# Tuning a nanobody against a bacterial four-helix bundle protein

Target, a four-helix bundle protein from bacteria: MATESPCTTQPCINRLVRKCSVRAARIRFLPRAFPAYRWGVSAYEDLDAFKACHELTLAVHRVAEKLEERDTTLSGYLWAAALCASSRIARGSGFRNRRMFAACVDRTLAALAEISYYLEMGYAMGLISKEERQELESLGGRALFYSMKLVMSLAGGSPNEPA

Starting nanobody, numbered sequentially rather than by an antibody scheme: EVQLQESGGGLVQAGGSLRLSCAASGSISSILNGGWYRQAPGKQREVVAVIDSNGETGYVDSVKGRFTISRDNAKNTVYLQMNSLKPEDTAVYYCNVLLFRNPFTSEWGKGTLVTVSS

Backbone model:
């Protein structure tokens, strides 16, 4: 298991992508056949689990922004869990070892459970509307489904085979 | 309150087939995700098959081509058709569902024993 990496107040992946925009802009002048070479990591963006988690993360962000004025603490925990759901898949895809990758996706599964809890709390407290809860629950279900499929795929191979 | 009723387990010869059912009853909303899990003696519970609200499925490699998960939304029931059974499929099979009305809480069945004799 990797060192403790709190799914916390520091959104690493988006910041690194934005910081590399000057360098990525020079890369973006290249043919589109080169966009797979970002920071030398695998193309996690093509994983259905990542796509579903990323969609959830963006939708959570919109709700968390509104929630912040009413309950800063819940907003912060909800947003951090949403970032964790996506970022753990991105982190895991960087390992060549399927077991290490699967361990990271387990963190995604844990974050999805936390998001579900925070949504229930926000709804029960009247801070998140029924419509917002329904949308995020649907996106969460998709994220959970594809993340579980990814775990299943990783468990079926040898420890050192790619996903 | 929601209750899950699993059925369809039993003793079968290698190469045989069984169909497991998991019916959700009580104060029921829609099933978002369904899944079948199994636990062999002395082993941890492992996922076998999953199905989402659109009917999209996923399987662990050891059962691909032999097992088929399906759902009947009108009956709030999830099925697992198990064909070409092997002795290593012997386990207690558990149903787990994620319900739209209660997305925080998934529900587990009590388990149904499947024994495959060689």
């Amino acid at each position: 298991m990797a060192t403790e990496s709190p799914c916390t107040t520091q959104p690493c992946i988006n910041r690194l992508v934005r910081k590399c925009s000057v360098r990525a802009a020079r890369i973006r002048f290249l043919p589109r056949a080169f966009p797979a070479y970002r920071w030398g990591v695998s193309a996690y963006e093509d994983l259905d689990a990542f796509k579903a988690c990323h969609e959830l993360t963006l939708a959570v962000h919109r709700v968390a922004e509104k929630l912040e004025e009413r309950d800063t603490t819940l907003s912060g925990y909800l947003w951090a869990a949403a970032l964790c759901a996506s970022s753990r898949i991105a982190r895991g895809s960087g390992f060549r070892n399927r077991r290490m990758f699967a361990a990271c996706v387990d963190r995604t599964l844990a974050a999805l459970a936390e998001i579900s809890y925070y949504l229930e709390m926000g709804y029960a407290m009247g801070l998140i509307s029924k419509e917002e809860r329904q949308e995020l629950e649907s996106l969460g279900g998709r994220a959970l489904f594809y993340s579980m499929k990814l775990v299943m795929s990783l468990a079926g191979g040898s420890p050192n085979e790619p996903a | 309150e929601v209750q899950l009723q699993e059925s369809g387990g039993g003793l079968v010869q290698a190469g045989g087939s069984l169909r497991l059912s998991c019916a959700a009853s009580g104060s029921i909303s829609s099933i978002l995700n369904g899944g079948w899990y199994r636990q062999a003696p002395g082993k941890q519970r492992e996922v076998v098959a999953v199905i989402d609200s659109n009917g999209e499925t996923g399987y662990v490699d050891s059962v691909k081509g032999r097992f088929t998960i399906s759902r009947d939304n009108a009956k709030n029931t999830v099925y697992l058709q198990m064909n070409s059974l092997k002795p290593e499929d012997t386990a207690v099979y558990y149903c787990n569902v994620l319900l739209f009305r209660n997305p925080f809480t998934s529900e587990w069945g009590k388990g149904t024993l499947v024994t495959v004799s060689s």

Every structure and every effect on binding described here comes from computation, not measurement.

## 1. V50T + D52N + L98R

In the nanobody's CDR2, V50 rests against target F145 and M152, and D52 against F145. In CDR3, L98 grazes target G141 and L144. What does V50T + D52N + L98R do?

It underperforms badly in silico, with no reliable binding pose. Polar groups at 50 and 98 may suit these mostly nonpolar patches poorly, though no single swap can be blamed. The starting design remains the current lead.

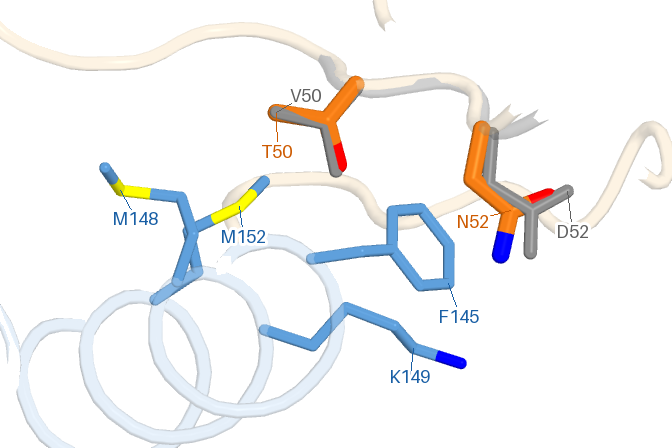
V50T and D52N on the earlier pose near target F145 and M152, with old side chains gray, new ones orange and target residues blue. Dashes in these pictures mark polar contacts in a single prediction; the discussion ignores those that don't recur across predictions.

## 2. V50W + G58L + F104A

V50 touches target F145 and M152, G58 skims K149 and M152, and the backbone of F104 in CDR3 hydrogen-bonds to target S116. How does V50W + G58L + F104A compare?

The variant is predicted to be neutral and is not kept. The nanobody docks differently: W50 meets target G141, R142 and F145, L58 meets R142, F145 and Y146, and A104 has no lasting contact. The CDR2 gains may offset the CDR3 loss.

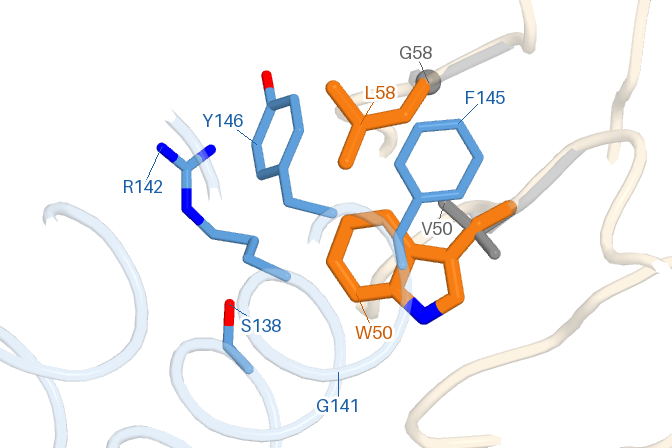
V50W and G58L near target R142, F145 and Y146, with the old binder overlaid on the new pose.

## 3. D52E + T57I + F104M

D52 and, more faintly, T57 touch target F145, with T57 also near K149. F104 bonds through its backbone to target S116. What comes of D52E + T57I + F104M?

These swaps are expected to hurt severely, and no dependable complex emerges. The longer E52 may crowd the F145 ring, but the contacts cannot settle the cause.

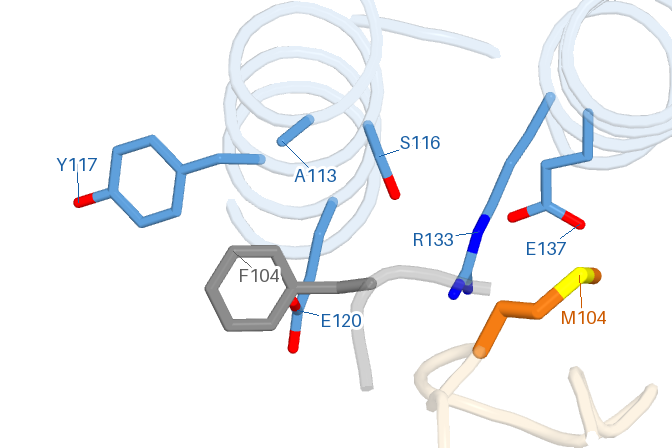
F104M on the earlier pose near target A113, S116 and Y117.

## 4. L32A + L98D + F100R

L32 in CDR1 brushes target E137, L98 brushes G141 and L144, and F100 brushes Q134 and E137. How does L32A + L98D + F100R fare?

It is predicted to be strongly deleterious, leaving the pose uncertain. Although arginine could pair with target E137, the variant strips away three hydrophobic side chains and may put an acid near L144.

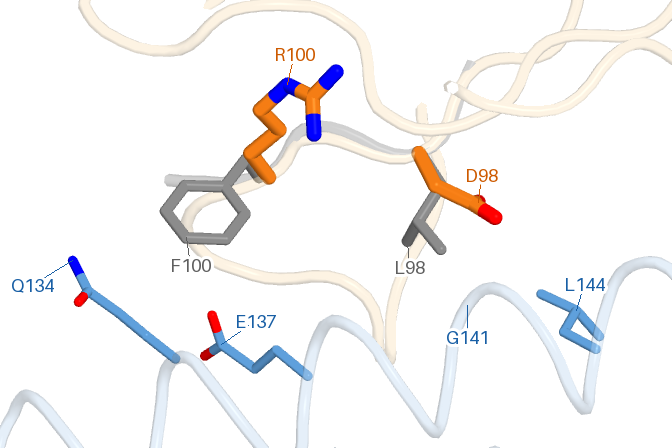
L98D and F100R on the earlier pose near target Q134, E137 and L144.

## 5. I51L + F100Y + F104L

I51 lightly contacts target F145, F100 lightly contacts Q134 and E137, and F104's backbone bonds to S116. What is the effect of I51L + F100Y + F104L?

The variant falls far below the current lead in silico and has no trustworthy pose. All three swaps are chemically mild, and the contacts do not explain the drop.

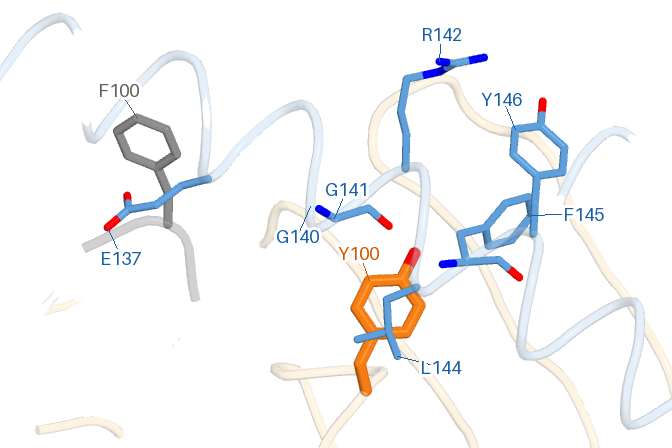
F100Y on the earlier pose near target E137, G141 and L144.

## 6. L32D + N102R + P103G

L32 grazes target E137, N102 has no regular partner, and P103 leans on target R133. Where does L32D + N102R + P103G land?

It outperforms the starting design in silico and becomes the current lead. The new contacts are faint: D32 with target G141, and R102 and G103 with R133. They explain little, though exchanging rigid proline for glycine may let CDR3 settle more easily.

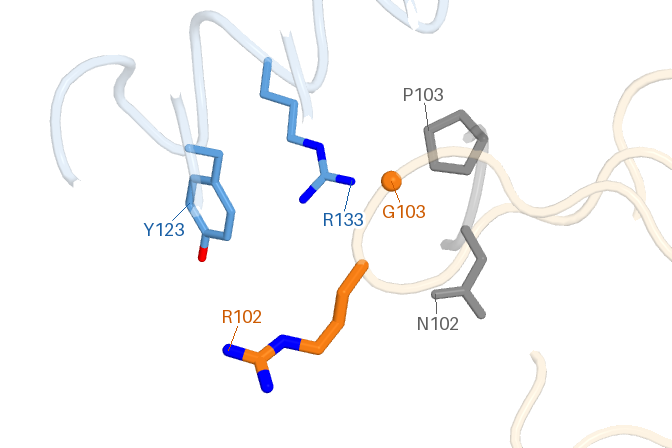
P103G and N102R near target Y123 and R133, with the old binder overlaid on the new pose.

## 7. D52S + L98K + R102G

D52 lies against target F145, while L98 skims G141 and L144, and R102 skims R133. What follows from D52S + L98K + R102G?

The set is predicted to be beneficial and is carried forward. In a shifted pose, K98 forms a salt bridge with target E137 and touches L144, S52 keeps the F145 contact, and G102 grazes S116 and E137. Binder V60 reaches target M152, while binder E56 loses its salt bridge to K149. Lysine plausibly suits 98 because it offers both a greasy stem and a charged tip.

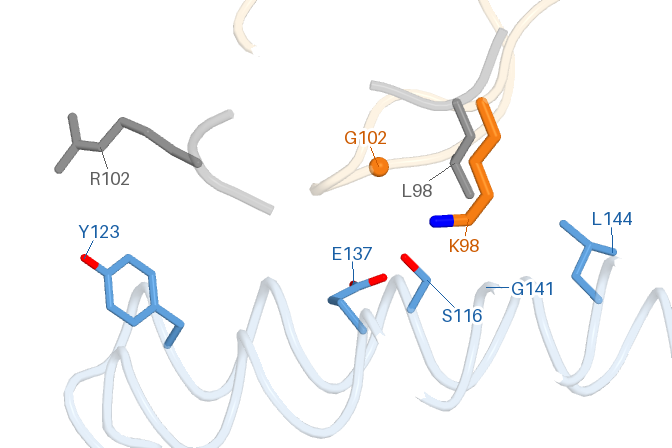
L98K and R102G near target S116, E137 and L144.

## 8. V50L + L99S + G102L

V50 sits against target F145 and M152, L99 has no steady partner, and G102 is just within reach of S116 and E137. How does V50L + L99S + G102L perform?

It is expected to help, and it becomes the current lead. L50 contacts target M148 and M152, while S99 grazes L144 and L102 grazes S116. The pose moves again, bringing binder F100 onto target L112 and I115, and binder K98 onto M148. This broader hydrophobic fit probably outweighs the loss of the K98 salt bridge and of the binder's V47 contact with M148 and V60 contact with M152.

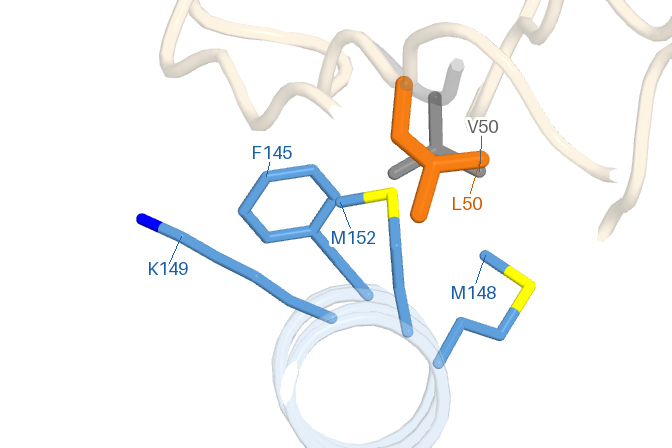
V50L near target F145, M148 and M152.

## 9. N54L + R101L + F104Y

N54 skims target R142. R101 forms a salt bridge with target E137 but lies near the like-charged R133. F104 now nestles against target L112, A113, S116 and L144. What does N54L + R101L + F104Y change?

The predicted result is neutral, so the current lead stays. L101 touches target L119, R133 and E137 and bonds through its backbone to S116, and binder L50 gains F145. L54 still only skims R142, and Y104 loses steady contact. The gains and losses seem to cancel.

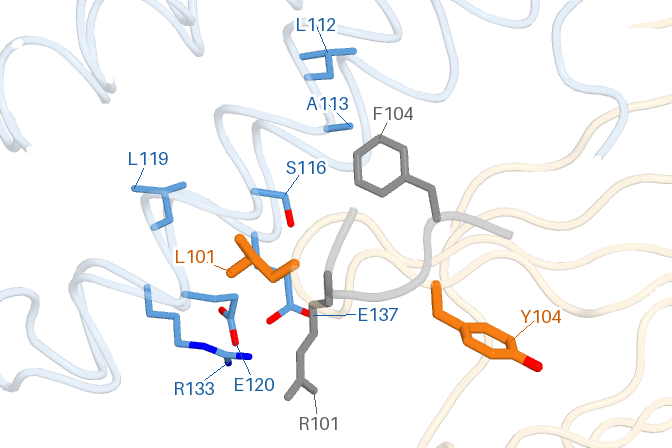
R101L and F104Y near target L112, S116, R133 and E137.

## 10. N33F + N54G + L102G

N33 in CDR1 rests on target F145, while N54 grazes R142 and L102 grazes S116. What happens with N33F + N54G + L102G?

In silico it roughly ties the current lead and is set aside. F33 spreads across target L144, F145 and M148, G54 loses contact, and G102 brushes E120. Binder D32 gains target G141, and binder R101 escapes R133. Binder E56 regains its K149 salt bridge but approaches target D48, a repulsion that may offset some of these gains.

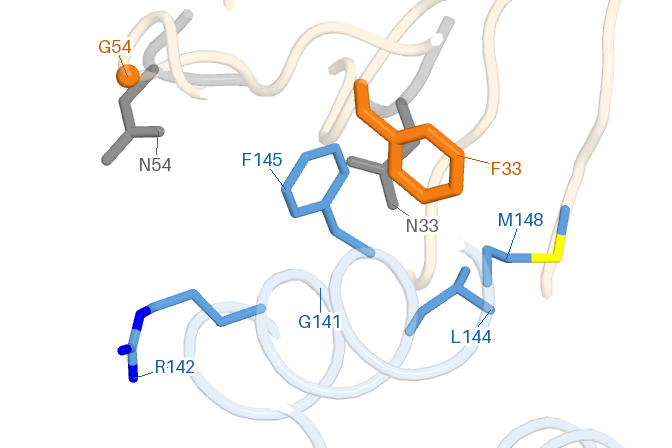
N33F and N54G near target R142, L144, F145 and M148.

## 11. S52N + G58P + F100L

S52 touches target F145, and G58 skims K149 and M152. F100 now contacts target L112, I115, S116, L119, E137 and G140, with a backbone hydrogen bond to S116. How does S52N + G58P + F100L do?

It underperforms by a wide margin in silico. N52 keeps F145, and P58 meets F145, K149 and M152, but L100 retains only a faint touch on E137. Losing the ring's fit between the target helices is the likeliest cost.

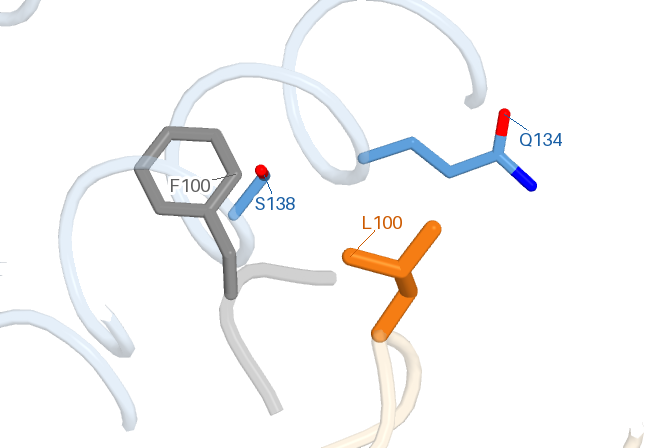
F100L near target Q134 and S138, with the old binder overlaid on the new pose.

## 12. L50F + I51D + F100S

L50 lies against target M148 and M152, I51 brushes F145, and F100 sits among L112, I115 and L119. What results from L50F + I51D + F100S?

A large loss is predicted, with no credible docking. Serine probably cannot fill the space that F100 occupies, and a charge at 51, normally an inward-facing position, could also disturb the nanobody's fold.

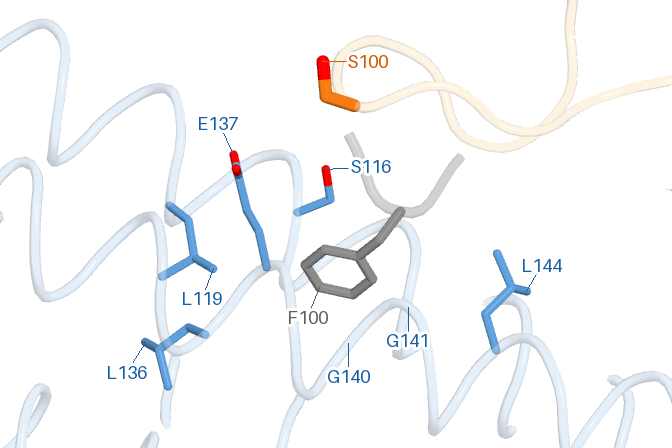
F100S on the earlier pose near target S116, L119 and G140.

## 13. N33R + Y59R + F100M

N33 contacts target F145, Y59 grazes M152, and F100 holds its site beside L112 and I115. What is expected of N33R + Y59R + F100M?

The combination is expected to hurt greatly, and its pose is unresolved. Methionine is hydrophobic but may be no substitute for a flat ring, and both arginines would bring charge toward nonpolar target residues.

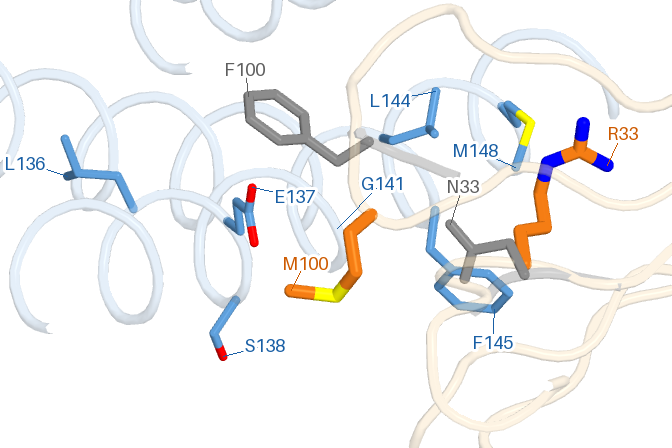
F100M and N33R on the earlier pose near target E137, L144 and F145.

## 14. E56D + L102R + F104I

E56 touches target F145, hydrogen-bonds to Y146 and now forms a salt bridge with R142. L102 skims target S116, and F104 contacts L112, A113, S116 and L144. How does E56D + L102R + F104I compare?

This variant outperforms the current lead in silico and replaces it. D56 gives up the salt bridge but keeps F145 and the Y146 bond. R102 reaches target E120, I104 keeps L112, A113 and L144, and binder L50 gains F145. The backbones of R102, G103 and I104 all hydrogen-bond to target S116, suggesting a better-seated loop.

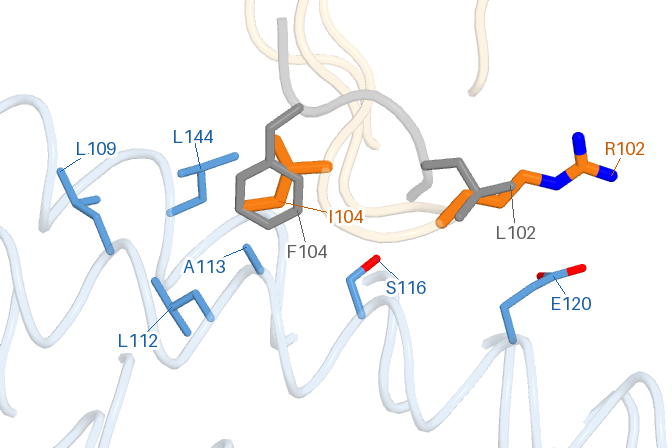
F104I and L102R near target L112, S116, E120 and L144.

## 15. S52D + G103P + I104F

S52 rests on target F145, G103's backbone bonds to S116, and I104 bonds there too while touching L112, A113 and L144. What does S52D + G103P + I104F, which restores three starting residues, produce?

It is predicted to be highly deleterious. D52 keeps F145, P103 meets A113 and L144, and F104 slides toward L109, A110 and A113. Binder R101 gains a salt bridge to target E137, but 103 and 104 lose their S116 bonds, and binder N33 loses one to the G141 backbone. Proline has no backbone NH and restricts the loop, so it may be responsible.

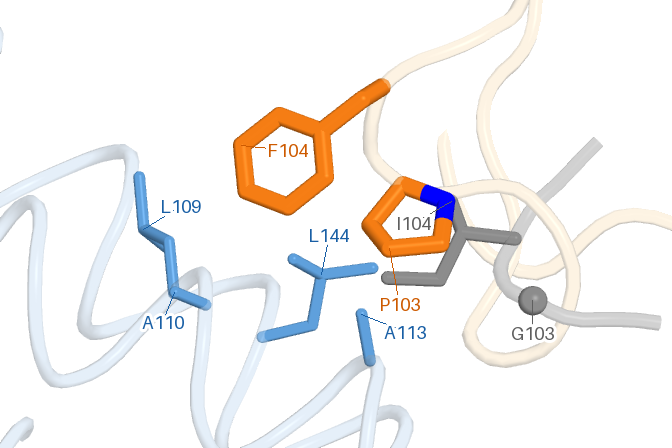
I104F and G103P near target L109, A113 and L144, with the old binder overlaid on the new pose.

## 16. N33R + L50I + D56G

N33 touches target F145 and bonds to the G141 backbone. L50 contacts target F145, M148 and M152, while D56 touches F145 and bonds to Y146. How does N33R + L50I + D56G fare?

It sharply underperforms in silico, without a reliable pose. Glycine removes the side chain that bonds to Y146, and arginine again may suit the nonpolar surface at 33 poorly. The contribution of I50 cannot be separated from these.

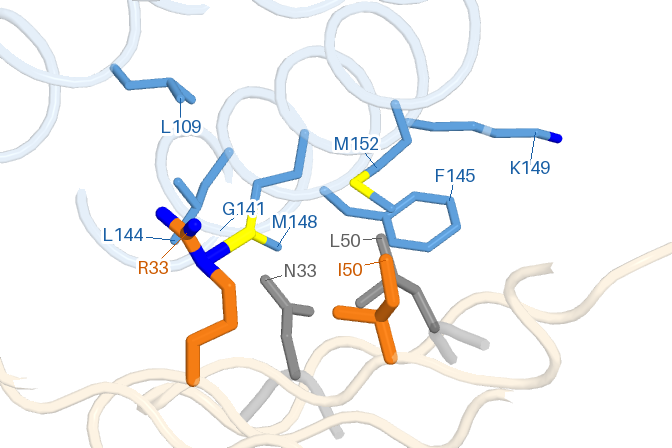
L50I and N33R near target G141, F145, M148 and M152.

## 17. N33Y + G34A + L50M

N33 engages target G141 and F145, G34 has no lasting contact, and L50 meets F145, M148 and M152. What comes of N33Y + G34A + L50M?

The swaps are expected to help and are kept. Y33 trades the G141 bond for contact with target M148, A34 stays clear of the target, and M50 adds K149 to leucine's partners. Binder D32 settles against target G141, D56 against Y146, and R101 forms a salt bridge with E137. Flexible methionine may follow the helix surface more closely than leucine does.

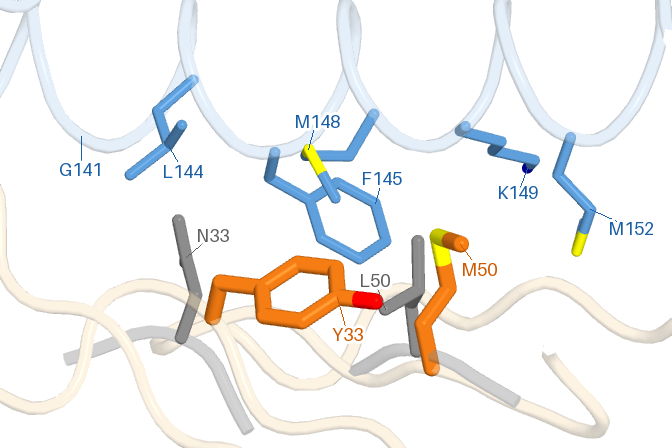
L50M and N33Y near target F145, M148, K149 and M152.

## What this target wants from a binder

Variant 17 is the best design overall. It far outperforms the start in silico, and its interface is predicted with confidence.

Final nanobody: EVQLQESGGGLVQAGGSLRLSCAASGSISSIDYAGWYRQAPGKQREVVAMISSNGDTGYVDSVKGRFTISRDNAKNTVYLQMNSLKPEDTAVYYCNVKSFRRGITSEWGKGTLVTVSS

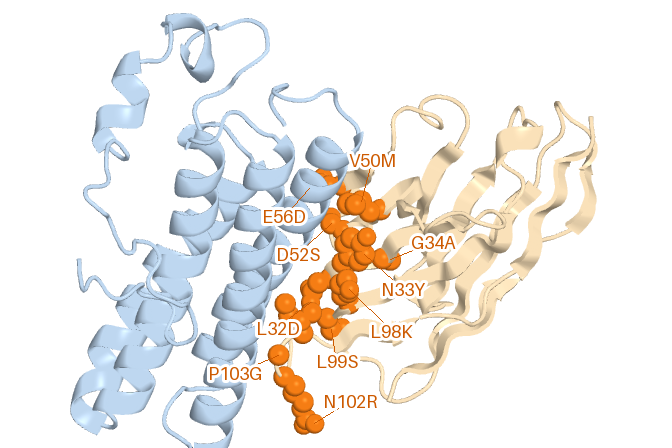
The final complex, with the target pale blue, the binder pale orange and side chains that differ from the start as orange spheres.

The predictions favor two hydrophobic anchors, although the swaps always come in groups and individual roles remain inferred. In CDR3, binder F100 lies between target L112 and I115 on one helix and G140 and G141 on another, while I104 covers L112, A113 and L144. At the other anchor, target F145, M148 and M152 are covered by methionine or leucine at binder position 50, supported by an aromatic ring at 33, a small serine at 52 and the stem of K98.

Around these anchors, the predictions favor well-placed polar partners. Binder residues 101 to 103 offer backbone hydrogen bonds to target S116, with glycine at 103. Arginines at 101 and 102 pair with target E137 and E120, and an acid at 56 hydrogen-bonds to Y146.

They argue against replacing F100, since every variant that does so fares far worse. Arginine at 33, asparagine or glutamate at 52, and a return to proline at 103 also appear only in variants with large predicted losses.